# Fitting a minibinder to a Streptomyces anti-sigma factor antagonist

A surface that mixes nonpolar and charged side chains poses a double problem: a binder must cover the nonpolar groups while leaving the polar ones either hydrated or paired. The largely helical site on this target, an anti-sigma factor antagonist from Streptomyces, was such a surface, with methionine, cysteine and aliphatic residues set among serines, arginines and aspartates.

Target sequence: MEEGQYYPRLDGPRRAAGGTTVLELRGDLDILAVSVLSDRLDEFTGAQGADLVIDLRAVTFIDCAGLSLLSRARHRTRQRGGRLRLTGVVAGGSVARLLRMTGLRGDFETVPEEAGSEDALAADGADRDGLPAGADDIAVA

Starting minibinder, 75 residues: QSEKEFKEIIEVLKELGEQLIKLAKITKNPDYKEDIKFTLRDVFKNVLKKQKFDKEQIKEVKELFREYMKELEKQ

Predicted starting complex, target first:
């Protein structure tokens, strides 16, 4: 199996200031990424009160299977009283586009990307993503 | 919504549904399968809330959701 720059990987955990745990996702976030990464990601998102940042700077591509990986991470963290944020959502990149087109951008809290520093994640939790108004449940057809 | 923008949104929703169904077919974790359904529901809900669709467009989006959810329930 070739593990080039597109092969999905999870690097970390890395401790950031303020006790935040940073998980770096790398490569293509697609159906293979779900099979390769979901169990390990579940180890972190299954913890009570987890304070997680998923760093997407090194993600080269994402499709809807990869989106489900992020959505599951958010859902599991929220169920357990934790906080999940995304960083490295590059403007004009694959992740930013998919989140916008699917309407999920407001569902994810994001933090600014920082050059070479981990301290920005612990500073101010200001949310600039335009949190959506309360959402009603869609009826099952 | 212009017809061009609506068709682009429909293409995204179809790609989502098809990819999530493929994922559900190979996923062994029942908890993940439930989260796949949750993902589909969240996307369709947000699209319907944020887009200014006319009645015919809303009907088409809801019908598409129903068809993909029905298929996901089989998995």
């Amino acid at each position: 199996m070739e593990e080039g720059q597109y092969y999905p990987r999870l690097d970390g955990p890395r401790r950031a200031a303020g006790g935040t745990t940073v998980l770096e996702l790398r490569g293509d976030l697609d159906i293979l990424a779900v099979s390769v990464l979901s169990d390990r990601l579940d180890e972190f998102t299954g913890a009570q009160g987890a304070d997680l940042v998923i760093d997407l700077r090194a993600v080269t591509f994402i499709d809807c299977a990869g989106l489900s990986l992020l959505s599951r991470a958010r859902h599991r963290t929220r169920q357990r009283g934790g906080r999940l944020r995304l960083t490295g959502v590059v403007a004009g990149g694959s992740v930013a586009r998919l989140l916008r087109m699917t309407g999920l951008r407001g569902d994810f809290e994001t933090v600014p990307e920082e050059a070479g520093s981990e301290d920005a994640l612990a500073a101010d939790g200001a949310d600039r993503d335009g949190l959506p108004a309360g959402a009603d449940d869609i009826a099952v057809a | 919504q212009s017809e061009k923008e609506f068709k682009e949104i429909i293409e995204v929703l179809k790609e989502l549904g098809e990819q999530l169904i493929k994922l559900a077919k190979i996923t062994k974790n029942p908890d993940y399968k439930e989260d796949i359904k949750f993902t589909l529901r969240d996307v369709f809900k947000n699209v319907l809330k944020k887009q200014k669709f006319d009645k015919e467009q809303i009907k088409e989006v809801k019908e598409l959701f129903r068809e993909y959810m029905k298929e996901l329930e089989k998995q």

All structures and binding outcomes described here were computed, not measured.

In the starting model, binder helix 1 laid V12, L16, Q19, L23 and I26 across a patch that included target M101, C64, A65, V34 and I31. Helix 2 brought D31, Y32 and D35 to target R72, then continued past target S71 toward T102, G103 and L104.

A script chose the substitutions, all of them in the binder. Each mutant was made from, and compared with, the baseline, meaning the best design up to that point.

## D35N/R41V

Binder D35, on helix 2, formed a salt bridge with target R72 and a hydrogen bond with H75, whereas binder R41 had no regular partner on the target. Against the baseline, predicted binding was far weaker. No reliable bound pose emerged. Removing the charge that paired with R72 was a plausible cause, although valine, a poor helix former, may have contributed.

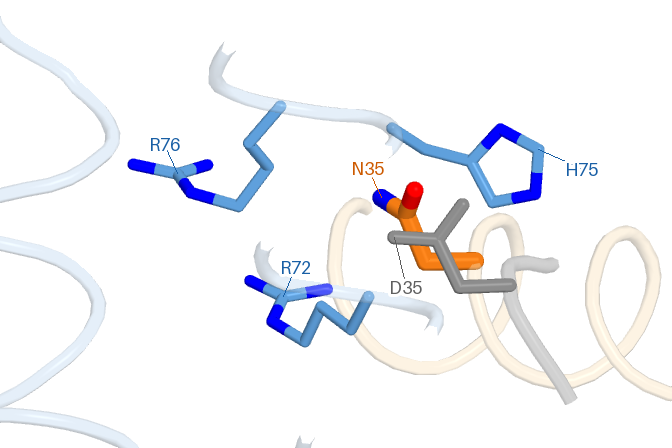
D35N beside target R72, H75 and R76, with the old side chain gray, the new one orange and target residues blue. Dashes in these pictures mark polar contacts in a single prediction; some don't hold up in repeat predictions, and the text doesn't count them.

## R41L/K45H

Neither R41 nor K45, both on binder helix 2, touched the target consistently. With R41L/K45H, modelled binding came out far weaker than for the baseline. H45 now rested on target I138, near the end of that chain, while L41 remained unengaged. These contacts did not explain the loss.

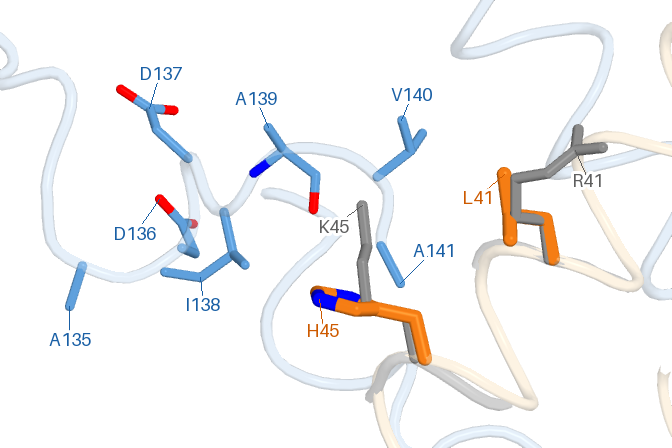
R41L and K45H with target residues A135 through A141.

## F38K/V43H

On binder helix 2, F38 lay against target H75, and V43 against target T102 and L104. F38K/V43H was predicted to weaken binding greatly. The mutant could not be placed with confidence. Polar side chains probably served these packing roles poorly, though their separate effects were unknown.

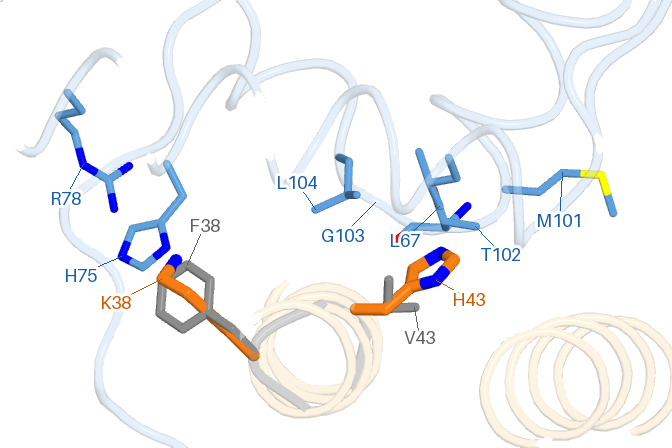
F38K and V43H, overlaid on the baseline's pose, near target H75, T102 and L104.

## L20I/R66E

Binder L20, on helix 1, grazed target C64 and S68, while R66, on binder helix 3, made no lasting contact. As a variant of the baseline, L20I/R66E was a far weaker predicted binder. I20 only brushed S68. Binder I9 gained target M101, but binder Q19 and D31 lost hydrogen bonds to target C64 and R72, respectively. Either substitution may have shifted how the helices sat.

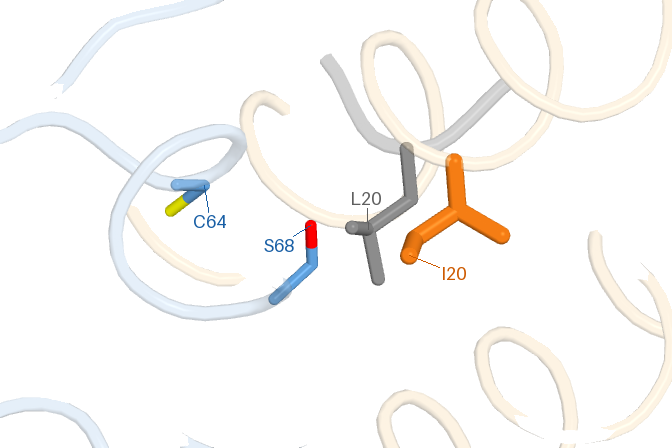
L20I beside target C64 and S68.

## L16V/F44Y

L16, on binder helix 1, packed against target C64; F44, on binder helix 2, had no persistent target contact. Relative to the baseline, computed binding was far weaker. The complex had no dependable arrangement. The shorter, β-branched valine may have fitted C64 poorly, or the added tyrosine hydroxyl may have disturbed the binder's own packing.

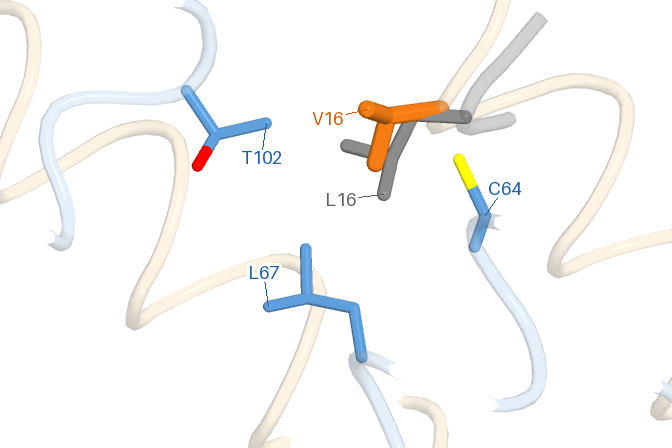
L16V with target C64, L67 and T102.

## R41L/R66L

Neither of these binder arginines engaged the target steadily. With R41L/R66L, predicted binding came out about equal to the baseline, and the pair was not kept. The leucines also found no partners. Since R41L was tolerated here, the earlier R41L/K45H loss more likely arose from K45H or from that combination.

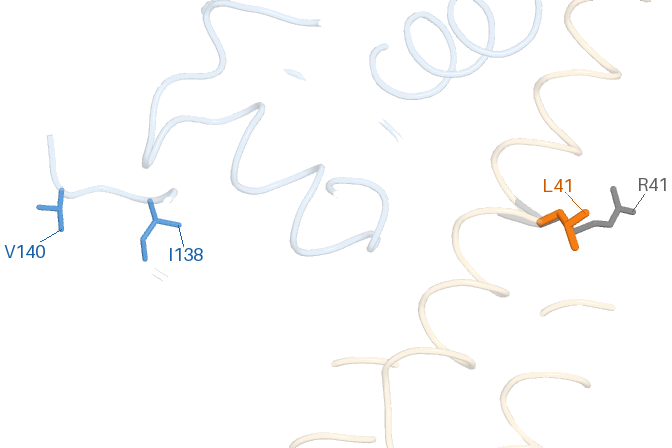
R41L with target I138 and V140.

## L48T/M69F

Binder L48, on helix 2, and M69, on helix 3, both lacked sustained target contacts. L48T/M69F improved predicted binding and became the baseline. Neither new residue engaged the target, though binder I9 gained packing against target M101 and binder K50 lost its hydrogen bond to the target G103 backbone. The contacts offered no clear explanation; an adjustment within the helical bundle was one possibility.

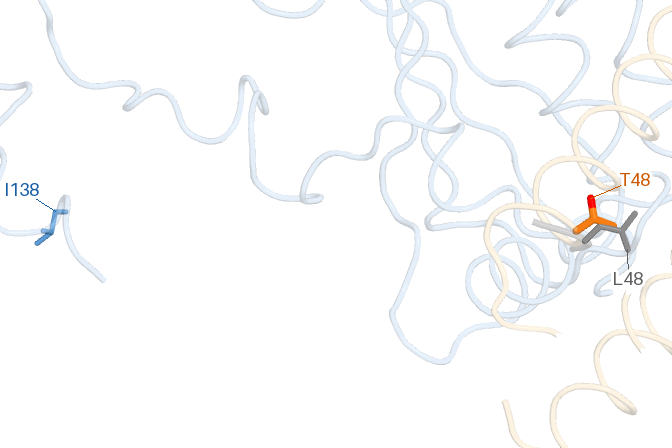
L48T with target I138.

## I9M/L16I

On binder helix 1, I9 now rested against target M101, and L16 against target C64. As a variant of the new baseline, I9M/L16I was a far weaker binder in the calculation. Its position on the target was unresolved. Isoleucine matches leucine in size, so branching near the backbone may have mattered, but I9M could also have been responsible.

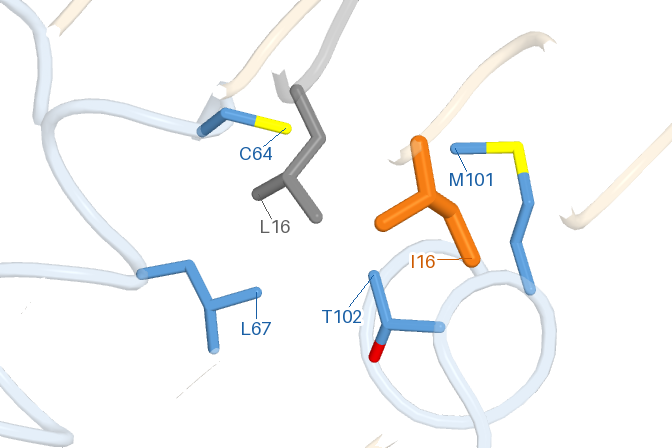
L16I among target C64, L67, M101 and T102.

## E8L/L16Y

Binder E8, on helix 1, skimmed target M101, while binder L16 met target C64. Compared with the baseline, E8L/L16Y was predicted to bind far more weakly. L8 had no regular contact, and Y16 reached target T102 as well as C64. However, binder L23 lost target V34, and binder T39 lost its hydrogen bond to target S71. The ring may have gained reach by displacing neighboring parts of the interface.

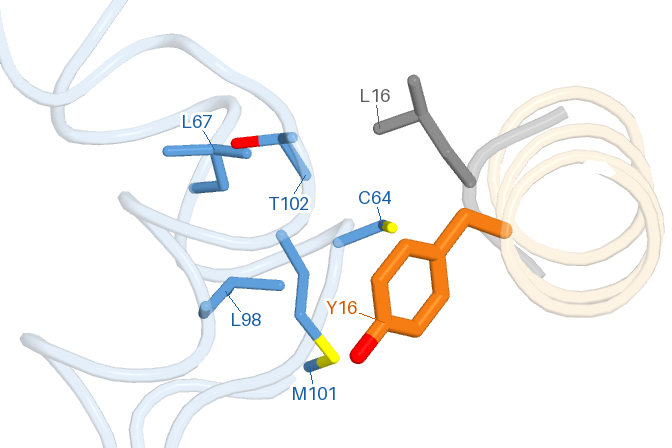
L16Y among target C64, L67, L98, M101 and T102.

## Y32D/T39M

On binder helix 2, Y32 packed against target V34, S68 and R72, hydrogen bonding to S68 and the L69 backbone. Binder T39 hydrogen bonded to target S71. With Y32D/T39M, computed binding came out far weaker than for the baseline.

D32 formed a salt bridge with R72 but also approached the like charge of target D42. M39 packed against target L67, S68 and S71 without the hydrogen bond. The new contacts apparently could not replace the lost ring and hydroxyls.

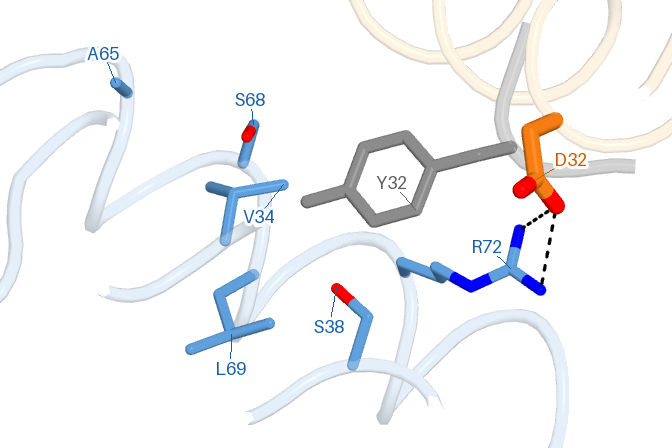
Y32D among target V34, S38, S68, L69 and R72.

## L16F/T39L

Binder L16 contacted target C64, and binder T39 both packed and hydrogen bonded with target S71. L16F/T39L greatly weakened modelled binding. F16 spread across target C64, L67 and T102, and L39 across target L67, S68 and S71. The S71 hydrogen bond vanished, as did one from binder Q19 to the target A65 backbone. Broader nonpolar contact seemed a poor exchange for polar pairing.

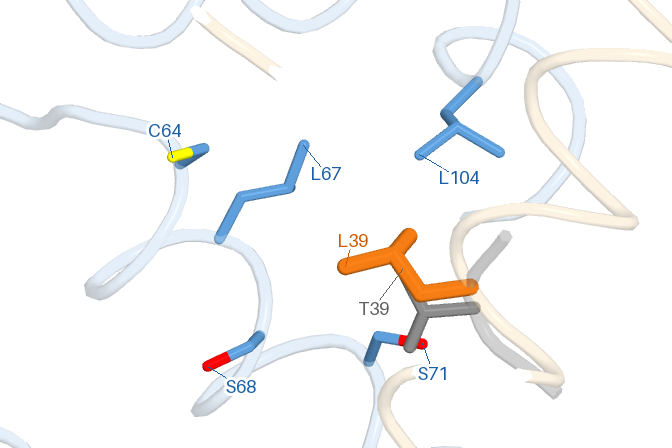
T39L beside target L67, S68 and S71.

## E15Q/Q51F

Binder E15, on helix 1, lightly touched target C64, and Q51, in a binder loop, just reached target R100. As a variant of the baseline, E15Q/Q51F was a stronger predicted binder, and it was carried forward with L48T/M69F.

Q15 remained marginal, whereas F51 packed against target G103. Glycine leaves its backbone accessible to a flat ring, which could explain the gain, although removing the charge at position 15 may also have helped.

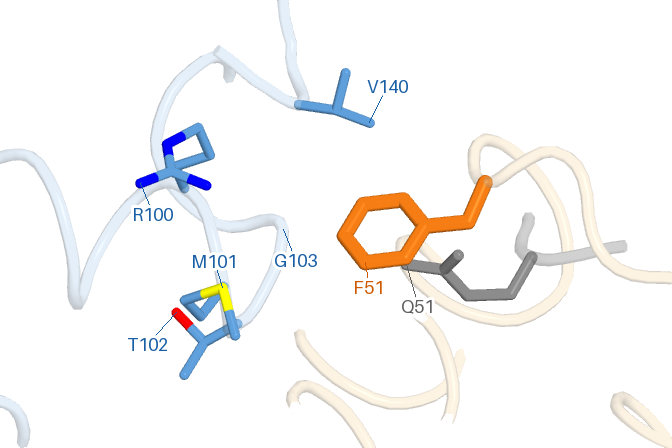
Q51F near target R100, M101, T102 and G103.

## Q19E/D42Q

Binder Q19, on helix 1, packed against target D63 and C64 and hydrogen bonded to the C64 backbone. Binder D42, on helix 2, lay near the like charge of target D107. Against the updated baseline, predicted binding was roughly equivalent, and the pair was not retained.

E19 kept those contacts but placed a negative charge beside D63, while neutral Q42 grazed target L104 and D107. One repulsion may have replaced another, or neither mattered much.

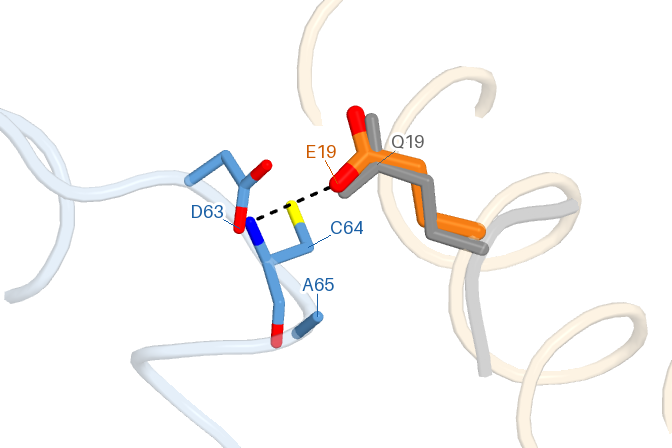
Q19E beside target D63, C64 and A65.

## I9Y/L20K

Binder I9 lay against target M101, and binder L20 skirted target C64, A65 and S68. With I9Y/L20K, predicted binding came out far weaker than for the baseline. No trustworthy pose was found. Crowding by tyrosine, or the cost of partly burying lysine, could have accounted for this.

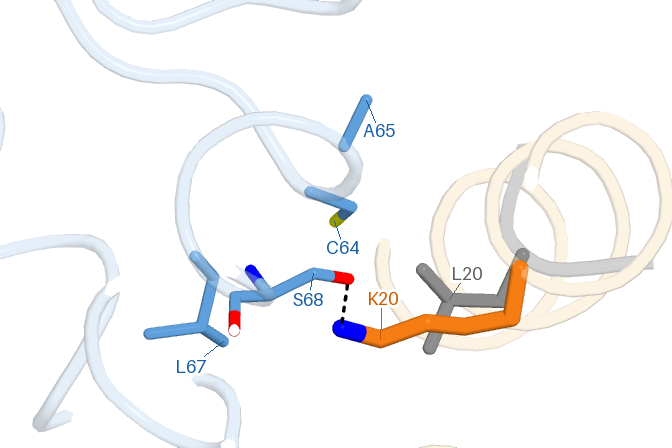
L20K with target C64, A65, L67 and S68.

## V12G/F38E

Binder V12, on helix 1, covered target M101, and binder F38 leaned on target H75. V12G/F38E sharply weakened computed binding. The binder's placement became uncertain. Glycine removes side-chain packing and tends to destabilize helices, while glutamate lacks an aromatic face, so either change was a plausible cause.

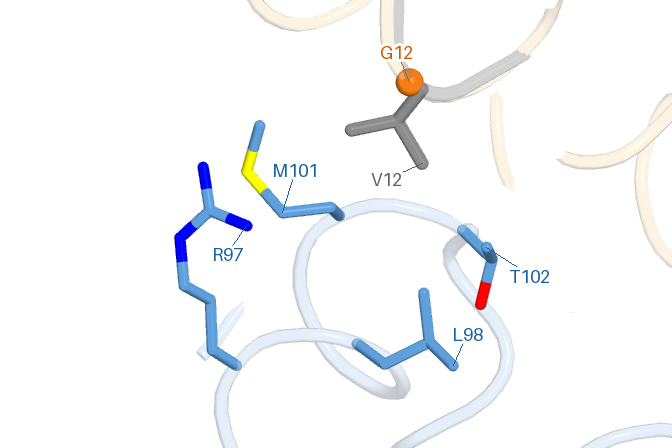
V12G, overlaid on the baseline's pose, near target R97, L98, M101 and T102.

## L16I/Y32W

Binder L16 met target C64, while binder Y32 nestled among target V34, S38, S68, L69 and R72, hydrogen bonding to S68 and the L69 backbone. As a variant of the baseline, L16I/Y32W was expected to be a far weaker binder. It had no well-defined bound position. Tryptophan is bulkier and lacks the hydroxyl, but L16I had appeared in another large loss, so the ring alone could not be blamed.

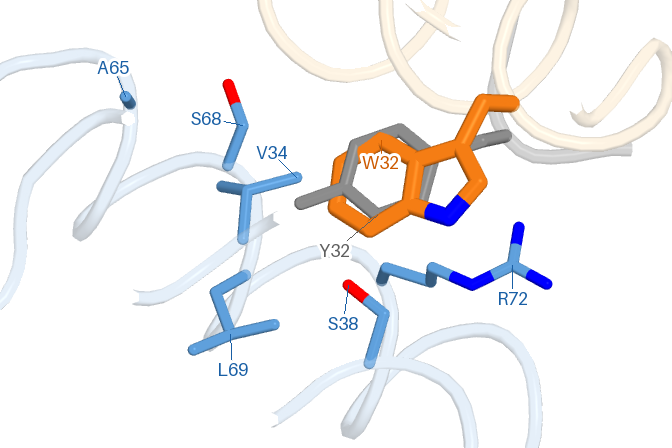
Y32W among target V34, S38, S68, L69 and R72.

## Q19R/L20S

Binder Q19 contacted target D63 and hydrogen bonded to the C64 backbone; binder L20 brushed target C64, A65 and S68. Set against the baseline, modelled binding was far weaker. R19 formed a salt bridge with D63 but gave up the backbone bond, and S20 grazed only C64. Binder Y32 also lost its hold on S68. The ion pair apparently did not compensate for poorer seating of the helices.

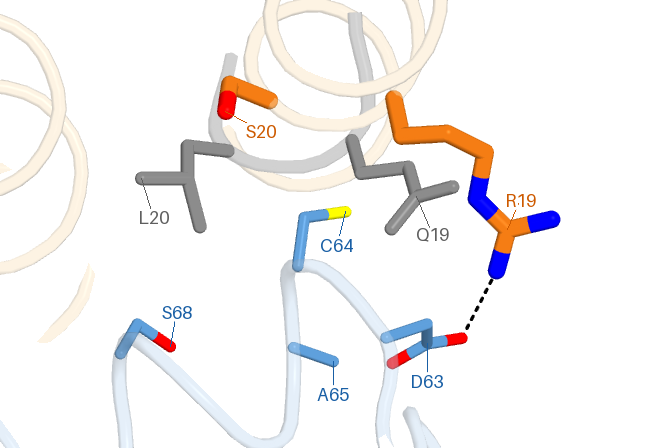
Q19R and L20S with target D63, C64, A65 and S68.

## L23E/D42E

Binder L23, on helix 1, occupied the nonpolar patch of target I31, V34 and A65, while binder D42 sat near target D107. With L23E/D42E, predicted binding came out far weaker than for the baseline. E23 kept I31 and hydrogen bonded to target S68, but lost V34 and A65. E42 still faced a like charge. Placing a carboxylate on the nonpolar patch seemed the likelier cause.

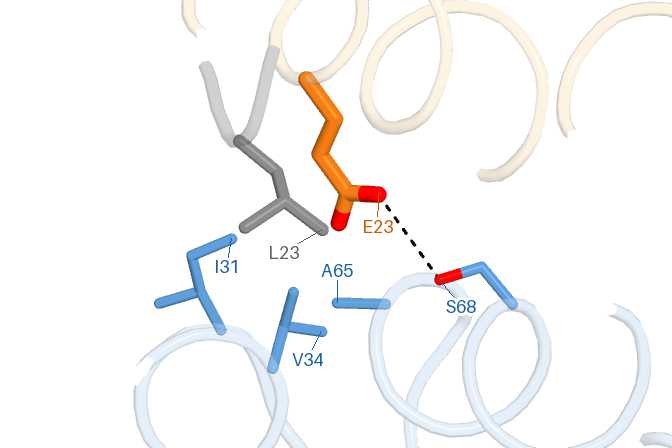
L23E among target I31, V34, A65 and S68.

## L20M/K22L

On binder helix 1, L20 made glancing contact with target C64, A65 and S68, as K22 did with target I31. L20M/K22L had essentially no effect on predicted binding and was not kept. M20 packed against S68 and L22 against I31, but binder Y32 lost its contacts with target L69. Gains and losses may have balanced. Methionine, nonpolar and without β-branching, perhaps imitated leucine better than isoleucine, lysine or serine had.

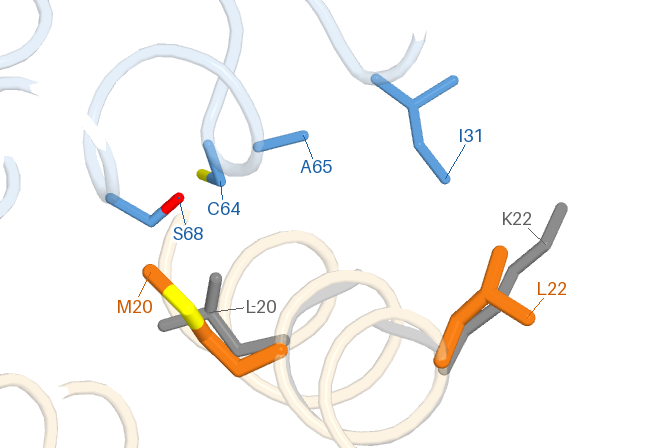
L20M and K22L with target I31, C64, A65 and S68.

## The design carrying E15Q/L48T/Q51F/M69F

The best design overall combined L48T/M69F with E15Q/Q51F. Its predicted binding was far stronger than that of the starting design, and its interface was modelled with confidence.

Final sequence: QSEKEFKEIIEVLKQLGEQLIKLAKITKNPDYKEDIKFTLRDVFKNVTKKFKFDKEQIKEVKELFREYFKELEKQ

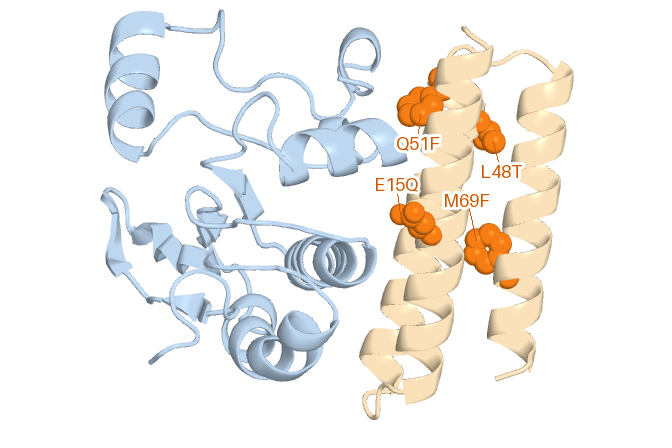
The final complex, with the target pale blue, the binder pale orange and the side chains of E15Q/L48T/Q51F/M69F as orange spheres.

## What this target wanted from a binder

Because substitutions came in pairs, preferences at single positions remained inferences. On binder helix 1, the predictions favored aliphatic side chains: I9 and V12 against target M101, L16 against target C64, and L23, beside the unvaried I26, on the patch around target I31. Position 19 suited glutamine or glutamate, both of which bonded to the C64 backbone, and position 20 suited leucine or methionine.

On binder helix 2, they favored tyrosine at 32 for both packing and hydrogen bonding, a carboxylate at 35 for target R72, an aromatic ring at 38 for target H75, a small hydroxyl-bearing residue at 39 for target S71, and a compact nonpolar residue at 43 for target T102 and L104. Binder N46 bonded to target G103 and D107 but was never varied.

The predicted gains came from outside this central set: F51 against target G103 together with Q15, and T48 together with F69. The predictions argued against β-branched or aromatic residues at 16, charges in place of nonpolar packing, and added bulk or salt bridges obtained at the expense of existing hydrogen bonds.